Nanobody variants against large ribosomal subunit protein uL24

The target was large ribosomal subunit protein uL24 from unclassified Planctomycetota.

Target sequence: MKFKRGDKVVVIAGNNKGANGEILLVDRENGRVIVDGVNLRWKHRKSTDPQNPKGERVQEACSVHASNVMLLDPSTGKGTRKRPSSEG

Starting nanobody, numbered sequentially along the chain: QWQLVESGGGLVQAGGSLRLSCTASGFTSSEYLTGWYRQTAGNEREWVAFITSKGVILYADSVKGRFTISRDNAKNTVYLQMNSLKPEDTAVYYCAAARFHSLQDFDYWGQGTPVTVSS

Co-folded model of the target and the binder:
Amino acid sequence: MKFKRGDKVVVIAGNNKGANGEILLVDRENGRVIVDGVNLRWKHRKSTDPQNPKGERVQEACSVHASNVMLLDPSTGKGTRKRPSSEG
Amino acid sequence: QWQLVESGGGLVQAGGSLRLSCTASGFTSSEYLTGWYRQTAGNEREWVAFITSKGVILYADSVKGRFTISRDNAKNTVYLQMNSLKPEDTAVYYCAAARFHSLQDFDYWGQGTPVTVSS
């Protein structure tokens, strides 16, 4: 199934199973997607600003494999293999 | 009307660094999913790094650990610090902003700034 930005999806496998959100970006070359609010990790960022030399913590969203998500069926709240109407 | 203006591209040797800037006018870029795509000749654009309105950062796997995206809200500007550059990073880099909260809508694009990494 091909996904696009804006699709509502649910994670059906892996460490993020059960999470849902909206697709932010699609990495077609690697078969991965980034889903809003899913697979978030805190990272320490080294400062690149001489006015703020200390590092800081930022939150990164990591991609999940597209095979681990399904379109979210709004009527059931569960994954579906069928895309809803092509007009949103 | 809305504009995104990139700067900072150029020629650099492998292992070097560049900092790209993207300044928005006509809208507040921090309210959008804002960041960078790149495009090599004969290929589709590929995403590089983005930052959401809540400050969540997204990196393509090919640039993690080498590139850093940041935002200066006072200047309405998003930066891409590119370190440890490789010849495969050679591309035209485009700033882009997209609506975040709903169905897919327009992306706003800059003109592009070329980056060439020589070996």
């Amino acid at each position: 199934m091909k996904f696009k930005r804006g699709d509502k999806v649910v994670v059906i496998a892996g460490n993020n199973k059960g999470a849902n959100g909206e697709i932010l970006l699609v990495d077609r070359e690697n078969g991965r997607v980034i889903v809003d609010g899913v697979n978030l990790r805190w990272k320490h960022r080294k400062s690149t600003d001489p006015q703020n030399p200390k590092g800081e913590r930022v939150q990164e969203a990591c991609s999940v494999h597209a095979s681990n998500v399904m379109l979210l069926d709004p009527s059931t709240g569960k994954g579906t293999r069928k895309r809803p109407s092509s007009e949103g | 009307q809305w504009q995104l203006v990139e700067s900072g591209g150029g020629l650099v040797q492998a292992g070097g660094s560049l900092r790209l800037s993207c300044t928005a006018s006509g809208f507040t870029s921090s309210e959008y999913l804002t960041g960078w795509y790149r495009q090599t000749a004969g290929n589709e654009r590929e995403w590089v790094a983005f930052i959401t309105s809540k400050g969540v950062i997204l990196y393509a796997d090919s640039v993690k650990g080498r590139f850093t995206i940041s935002r200066d809200n006072a200047k309405n500007t998003v930066y891409l610090q590119m370190n440890s550059l490789k010849p495969e990073d050679t591309a035209v880099y485009y700033c882009a902003a997209a609506r975040f909260h709903s169905l897919q809508d327009f992306d706003y694009w800059g003109q592009g700034t070329p980056v060439t990494v020589s070996s």

All structures and binding changes here were predicted by a computational model, not measured.

Under S102L + D105E, the first trial, the interface was predicted to become neither stronger nor weaker. In the binder's CDR3, Ser102 had grazed target Glu22, whereas Leu102 grazed target Arg5. Glu105 kept the backbone hydrogen bond that Asp105 had made to Arg5, a bond that need not depend on the side chain. The starting design remained the parent sequence.

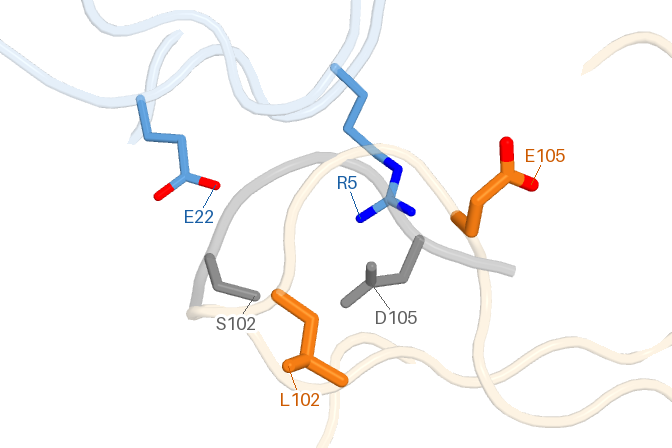
S102L + D105E beside target Arg5 and Glu22, with old side chains in gray, new ones in orange and target residues in blue. In every panel, a dashed line is a polar contact in that particular model; the text follows the consensus of the predictions, so the two can differ.

The H101N mutant was expected to bind less avidly than the parent sequence. His101 in CDR3 had only brushed target Glu22, yet with asparagine there the binder could not be placed reliably. So light a contact did not explain the loss, and histidine stayed.

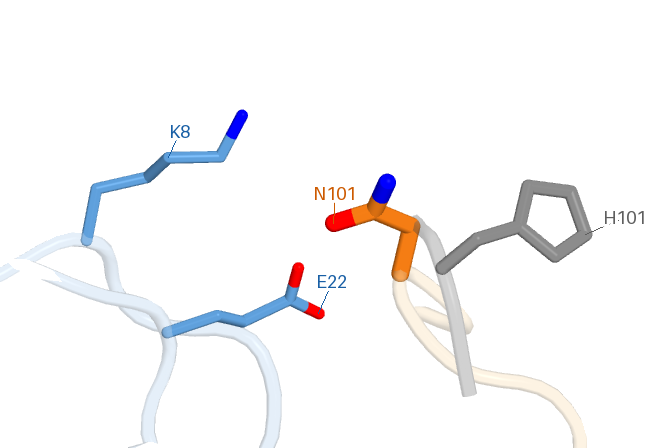
H101N laid onto the pose of the parent sequence, near target Lys8 and Glu22.

F50K weakened predicted binding to the target. Phe50 in CDR2 had rested against target Leu25, and the lysine variant had no dependable pose. A charged, flexible side chain was probably a poor substitute for an aromatic ring against leucine. The mutation was dropped.

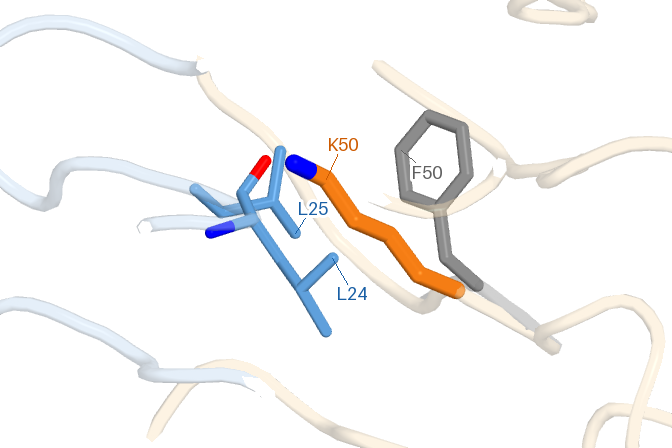
F50K laid onto the pose of the parent sequence, near target Leu24 and Leu25.

Under L58I, the modelled interface became much stronger. Leu58 in CDR2 had packed against target Leu24, Leu25 and Ile34. Ile58 kept only the last two, while the binder's framework Trp47 gained a hydrogen bond to the backbone of target Val26. Isoleucine branches closer to the main chain, and that shape may have seated the binder better on this hydrophobic patch. The mutant became the parent sequence.

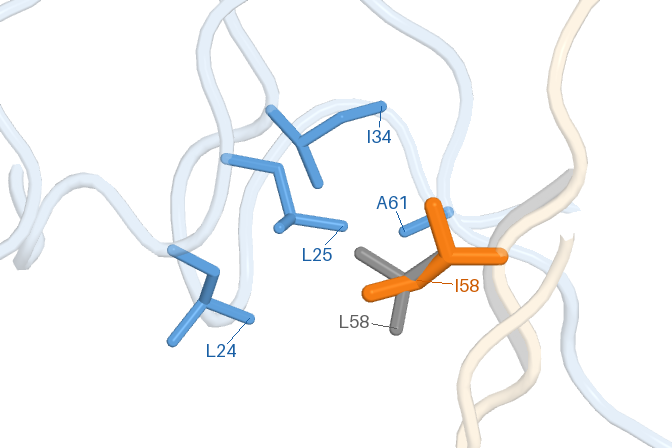
L58I with target Leu24, Leu25, Ile34 and Ala61.

The G55T + Y59D mutant was expected to bind about as well as the parent sequence. In CDR2, position 55 skimmed target Gln59 both before and after. Tyr59 had lain against target Glu60, whereas Asp59 put a like charge near it. Meanwhile, binder Lys64 gained a salt bridge with Glu60, and binder Leu33 settled against target Leu24. These gains may have offset the repulsion, but neither mutation was kept.

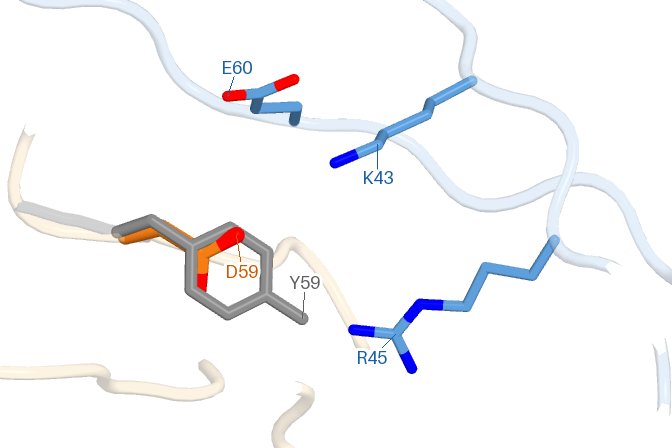
Y59D with target Lys43, Arg45 and Glu60.

L33Y greatly weakened predicted binding. Leu33 in CDR1 had made only glancing contact with target Arg5 and Leu24, but the tyrosine variant yielded no trustworthy pose. The site may have had too little room for the ring, and leucine was retained.

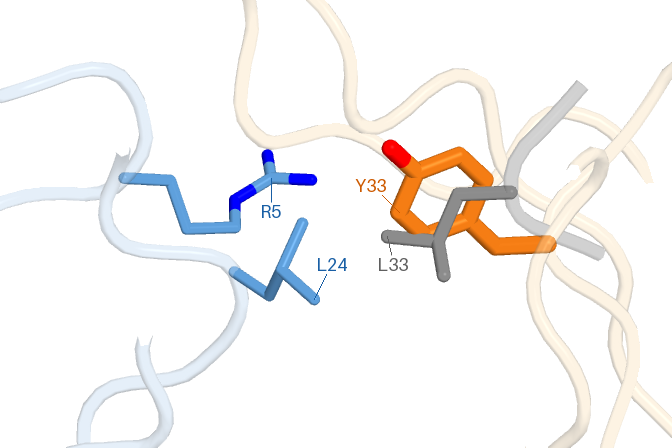
L33Y with target Arg5 and Leu24.

Under L33I + F106Y, the interface was predicted to become much weaker. Binder Leu33 had lightly touched target Arg5 and Leu24, and Phe106 in CDR3 had done the same with Arg5 and Leu25. The double mutant could not be positioned with confidence and was set aside. The altered branching, the added hydroxyl or both could have been responsible.

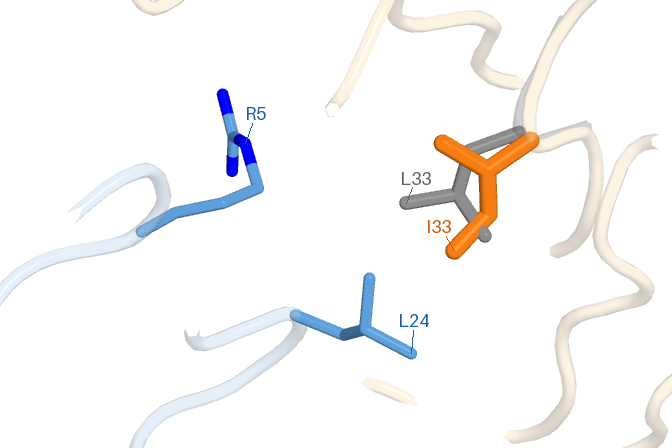
L33I with target Arg5 and Leu24.

The Y59F mutant was expected to bind less avidly than the parent sequence. The CDR2 ring still lay against target Glu60 without its hydroxyl, but the pose shifted. Binder Leu33 and Lys54 gained packing with target Leu25 and Leu24, respectively, and binder Ser53 formed a hydrogen bond to target Arg5. However, binder Trp47 lost its contacts with target Leu25 and Ile34 and its bond to the Val26 backbone. Those losses probably outweighed the gains, and tyrosine stayed.

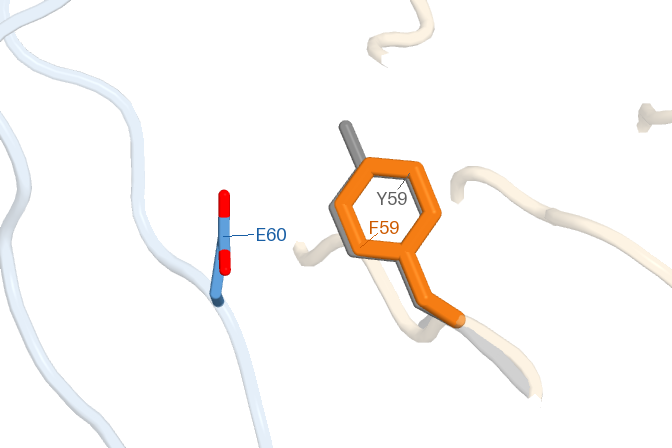
Y59F near target Glu60, with the old binder laid onto the new pose.

L33D sharply weakened computed binding. In place of the light contacts between binder Leu33 and target Arg5 and Leu24, there was no reliable pose. Although aspartate can pair with arginine, this result and that of L33Y suggested that the site preferred a nonpolar side chain of moderate size. The parent sequence was unchanged.

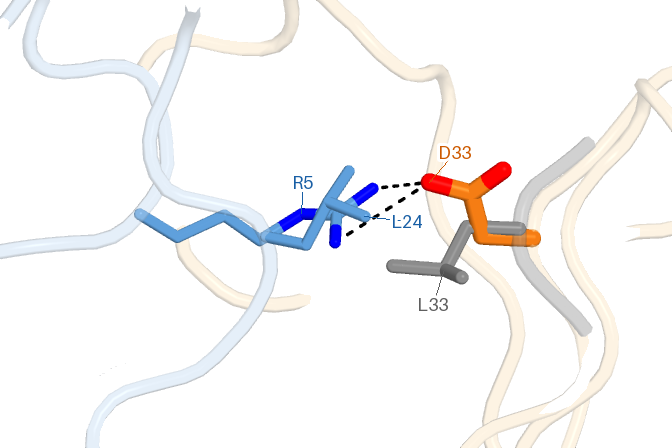
L33D with target Arg5 and Leu24.

Under L103G, the predicted interface became stronger. Leu103 in CDR3 had scarcely reached target Arg5, whereas Gly103 hydrogen-bonded to it through the backbone. Binder Phe106 now also packed against Arg5, and binder Leu33 against target Leu24. Glycine's small size and conformational freedom may have let the loop fit more closely around the arginine. The mutation joined L58I in the parent sequence.

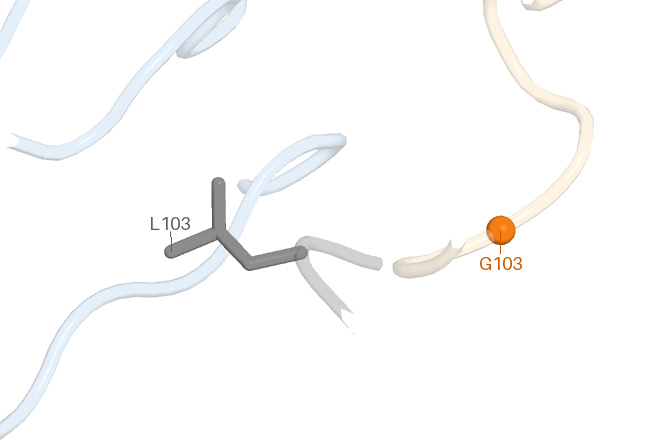
L103G with the old binder laid onto the new pose and no target residue close enough to be drawn.

The L33D + I58L mutant was expected to bind far less avidly than the parent sequence. Binder Asp33 gave up leucine's contact with target Leu24 for packing and a salt bridge with target Arg5. Binder Leu58 again reached target Leu24 as well as Leu25 and Ile34. Elsewhere, binder Val56 came off target Glu60, and binder His101 and Asp105 lost their backbone hydrogen bonds to target Glu22 and Arg5, respectively. Asp33 and Leu58 had each fared poorly in earlier comparisons, so both probably contributed despite the salt bridge. The pair was discarded.

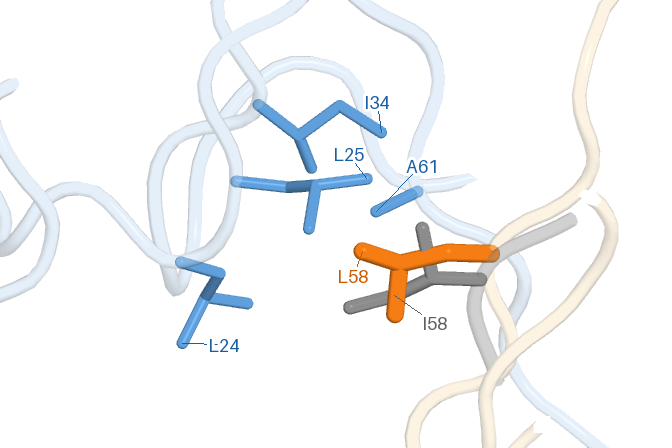
I58L with target Leu24, Leu25, Ile34 and Ala61.

D105Y left predicted binding essentially unchanged. Tyr105 in CDR3 made the same backbone hydrogen bond to target Arg5 as aspartate had, and binder Phe100 gained packing against target Asp36. The main chain therefore seemed to matter more than the negative charge at position 105. The mutation was not carried forward.

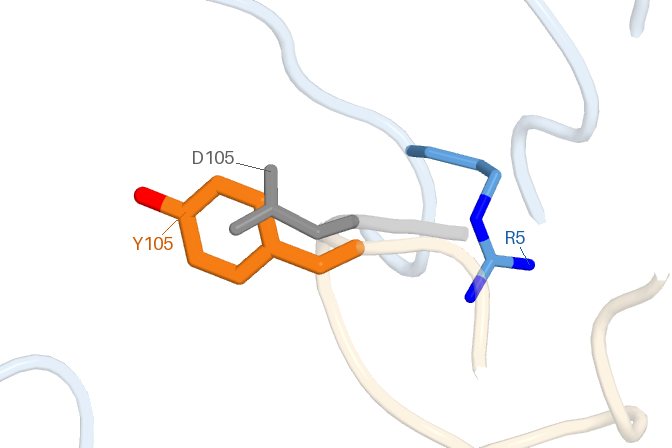
D105Y with target Arg5.

Under F50T, the interface was predicted to become much weaker. Binder Phe50 had covered target Leu25, and no convincing pose emerged with threonine. This short, partly polar side chain probably could not supply the ring's hydrophobic surface, and it was rejected.

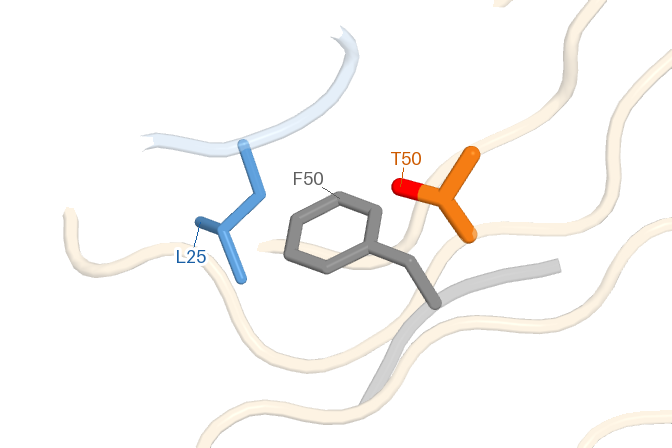
F50T with target Leu25.

The F50L mutant was expected to bind far less avidly than the parent sequence. Binder Leu50 still met target Leu25, but binder Leu33 and Val56 lost their packing against target Leu24 and Glu60, respectively. The bond from binder Trp47 to the target's Val26 backbone also disappeared. Hydrophobicity alone seemed insufficient, perhaps because the ring's size and shape supported the surrounding contacts. Phenylalanine was retained.

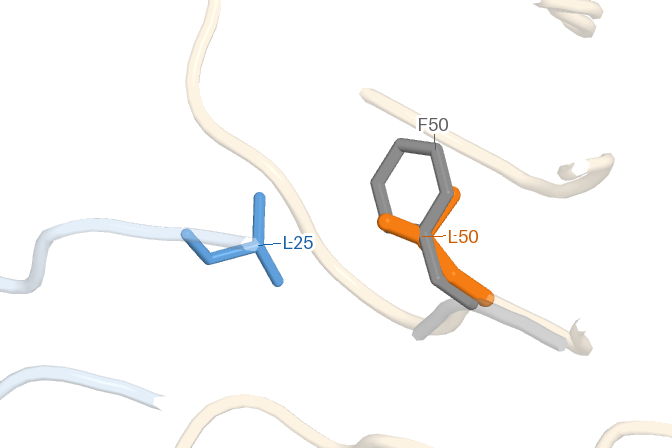
F50L with target Leu25.

I57L + F100Y strengthened predicted binding. In CDR2, Leu57 kept isoleucine's packing against target Val58 and its backbone-to-backbone hydrogen bonds with target Gln59 and Ala61, but no longer packed against Glu60. In CDR3, Phe100 had grazed target Glu22 and Asp36, whereas Tyr100 lay against target Leu24. Binder Trp47 also gained packing with target Val26. Fuller coverage of the hydrophobic patch was a plausible cause, although neither mutation was tested alone. Both entered the parent sequence.

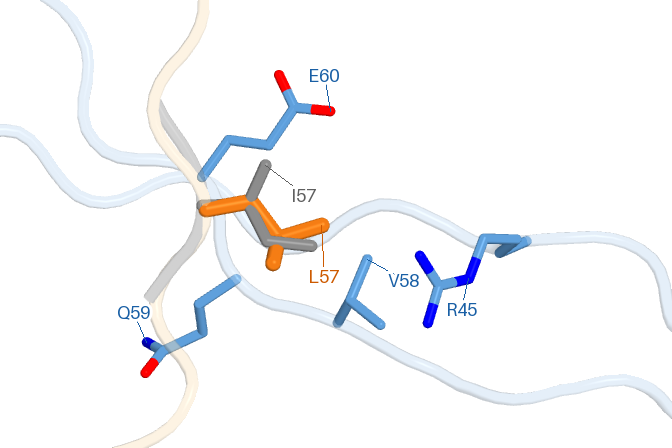
I57L with target Arg45, Val58, Gln59 and Glu60.

Under D105E, the modelled interface became neither stronger nor weaker. The CDR3 backbone hydrogen bond to target Arg5 persisted with the longer side chain, again suggesting a tolerant position. Aspartate stayed.

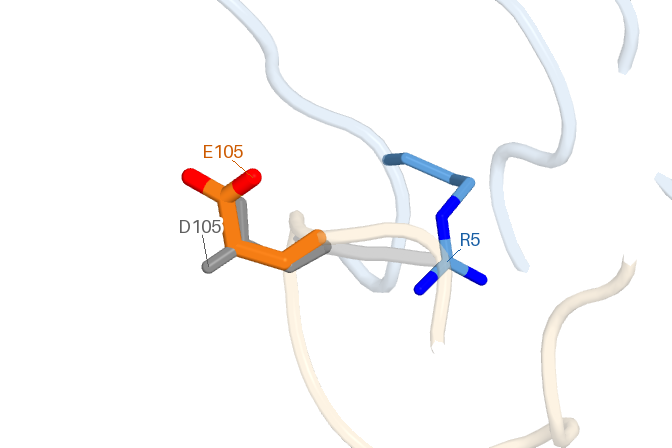
D105E with target Arg5.

The best design overall carried I57L + L58I + F100Y + L103G. It had a confidently modelled interface and was predicted to bind far better than the starting nanobody.

Final sequence: QWQLVESGGGLVQAGGSLRLSCTASGFTSSEYLTGWYRQTAGNEREWVAFITSKGVLIYADSVKGRFTISRDNAKNTVYLQMNSLKPEDTAVYYCAAARYHSGQDFDYWGQGTPVTVSS

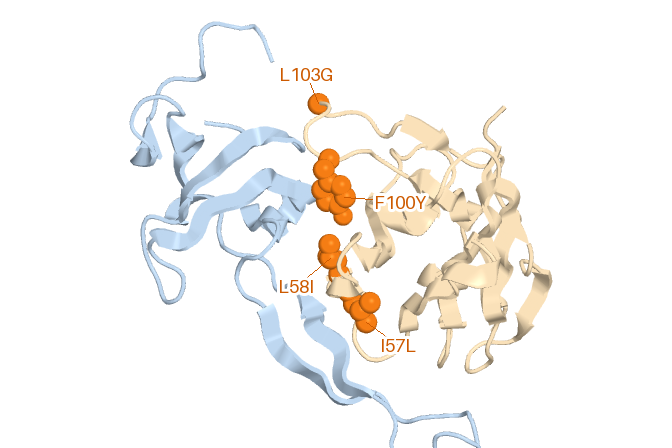
The whole final complex, with the target in pale blue, the binder in pale orange and the side chains that differ from the start as orange spheres.

The predictions favored a binder that closely covered the target's hydrophobic patch of Leu24, Leu25, Val26 and Ile34, using Leu33, Trp47, Phe50, Ile58 and Tyr100. Shape appeared to matter as well as hydrophobicity. Binder position 58 strongly preferred isoleucine to leucine, and position 50 preferred phenylalanine to lysine, threonine and even leucine. Every variant that replaced Leu33 did much worse, including one that gained a salt bridge.

Along the target strand from Val58 to Ala61, the favored arrangement was backbone pairing through an aliphatic residue at binder position 57, with packing from Val56 and Tyr59. Leu57 was supported only together with Tyr100. Phenylalanine at binder position 59 was unfavorable, while aspartate, tried only alongside G55T, brought no gain.

Around target Arg5, the predictions favored hydrogen bonds from the CDR3 backbone at positions 103 to 105, with glycine at 103 and the Phe106 ring alongside. Binder His101, finally bonded to target Glu22, was preferred to asparagine, whereas position 105 accepted aspartate, glutamate or tyrosine. The changes most clearly disfavored were removing the ring at binder position 50, adding bulk or negative charge at 33, and returning to leucine at 58.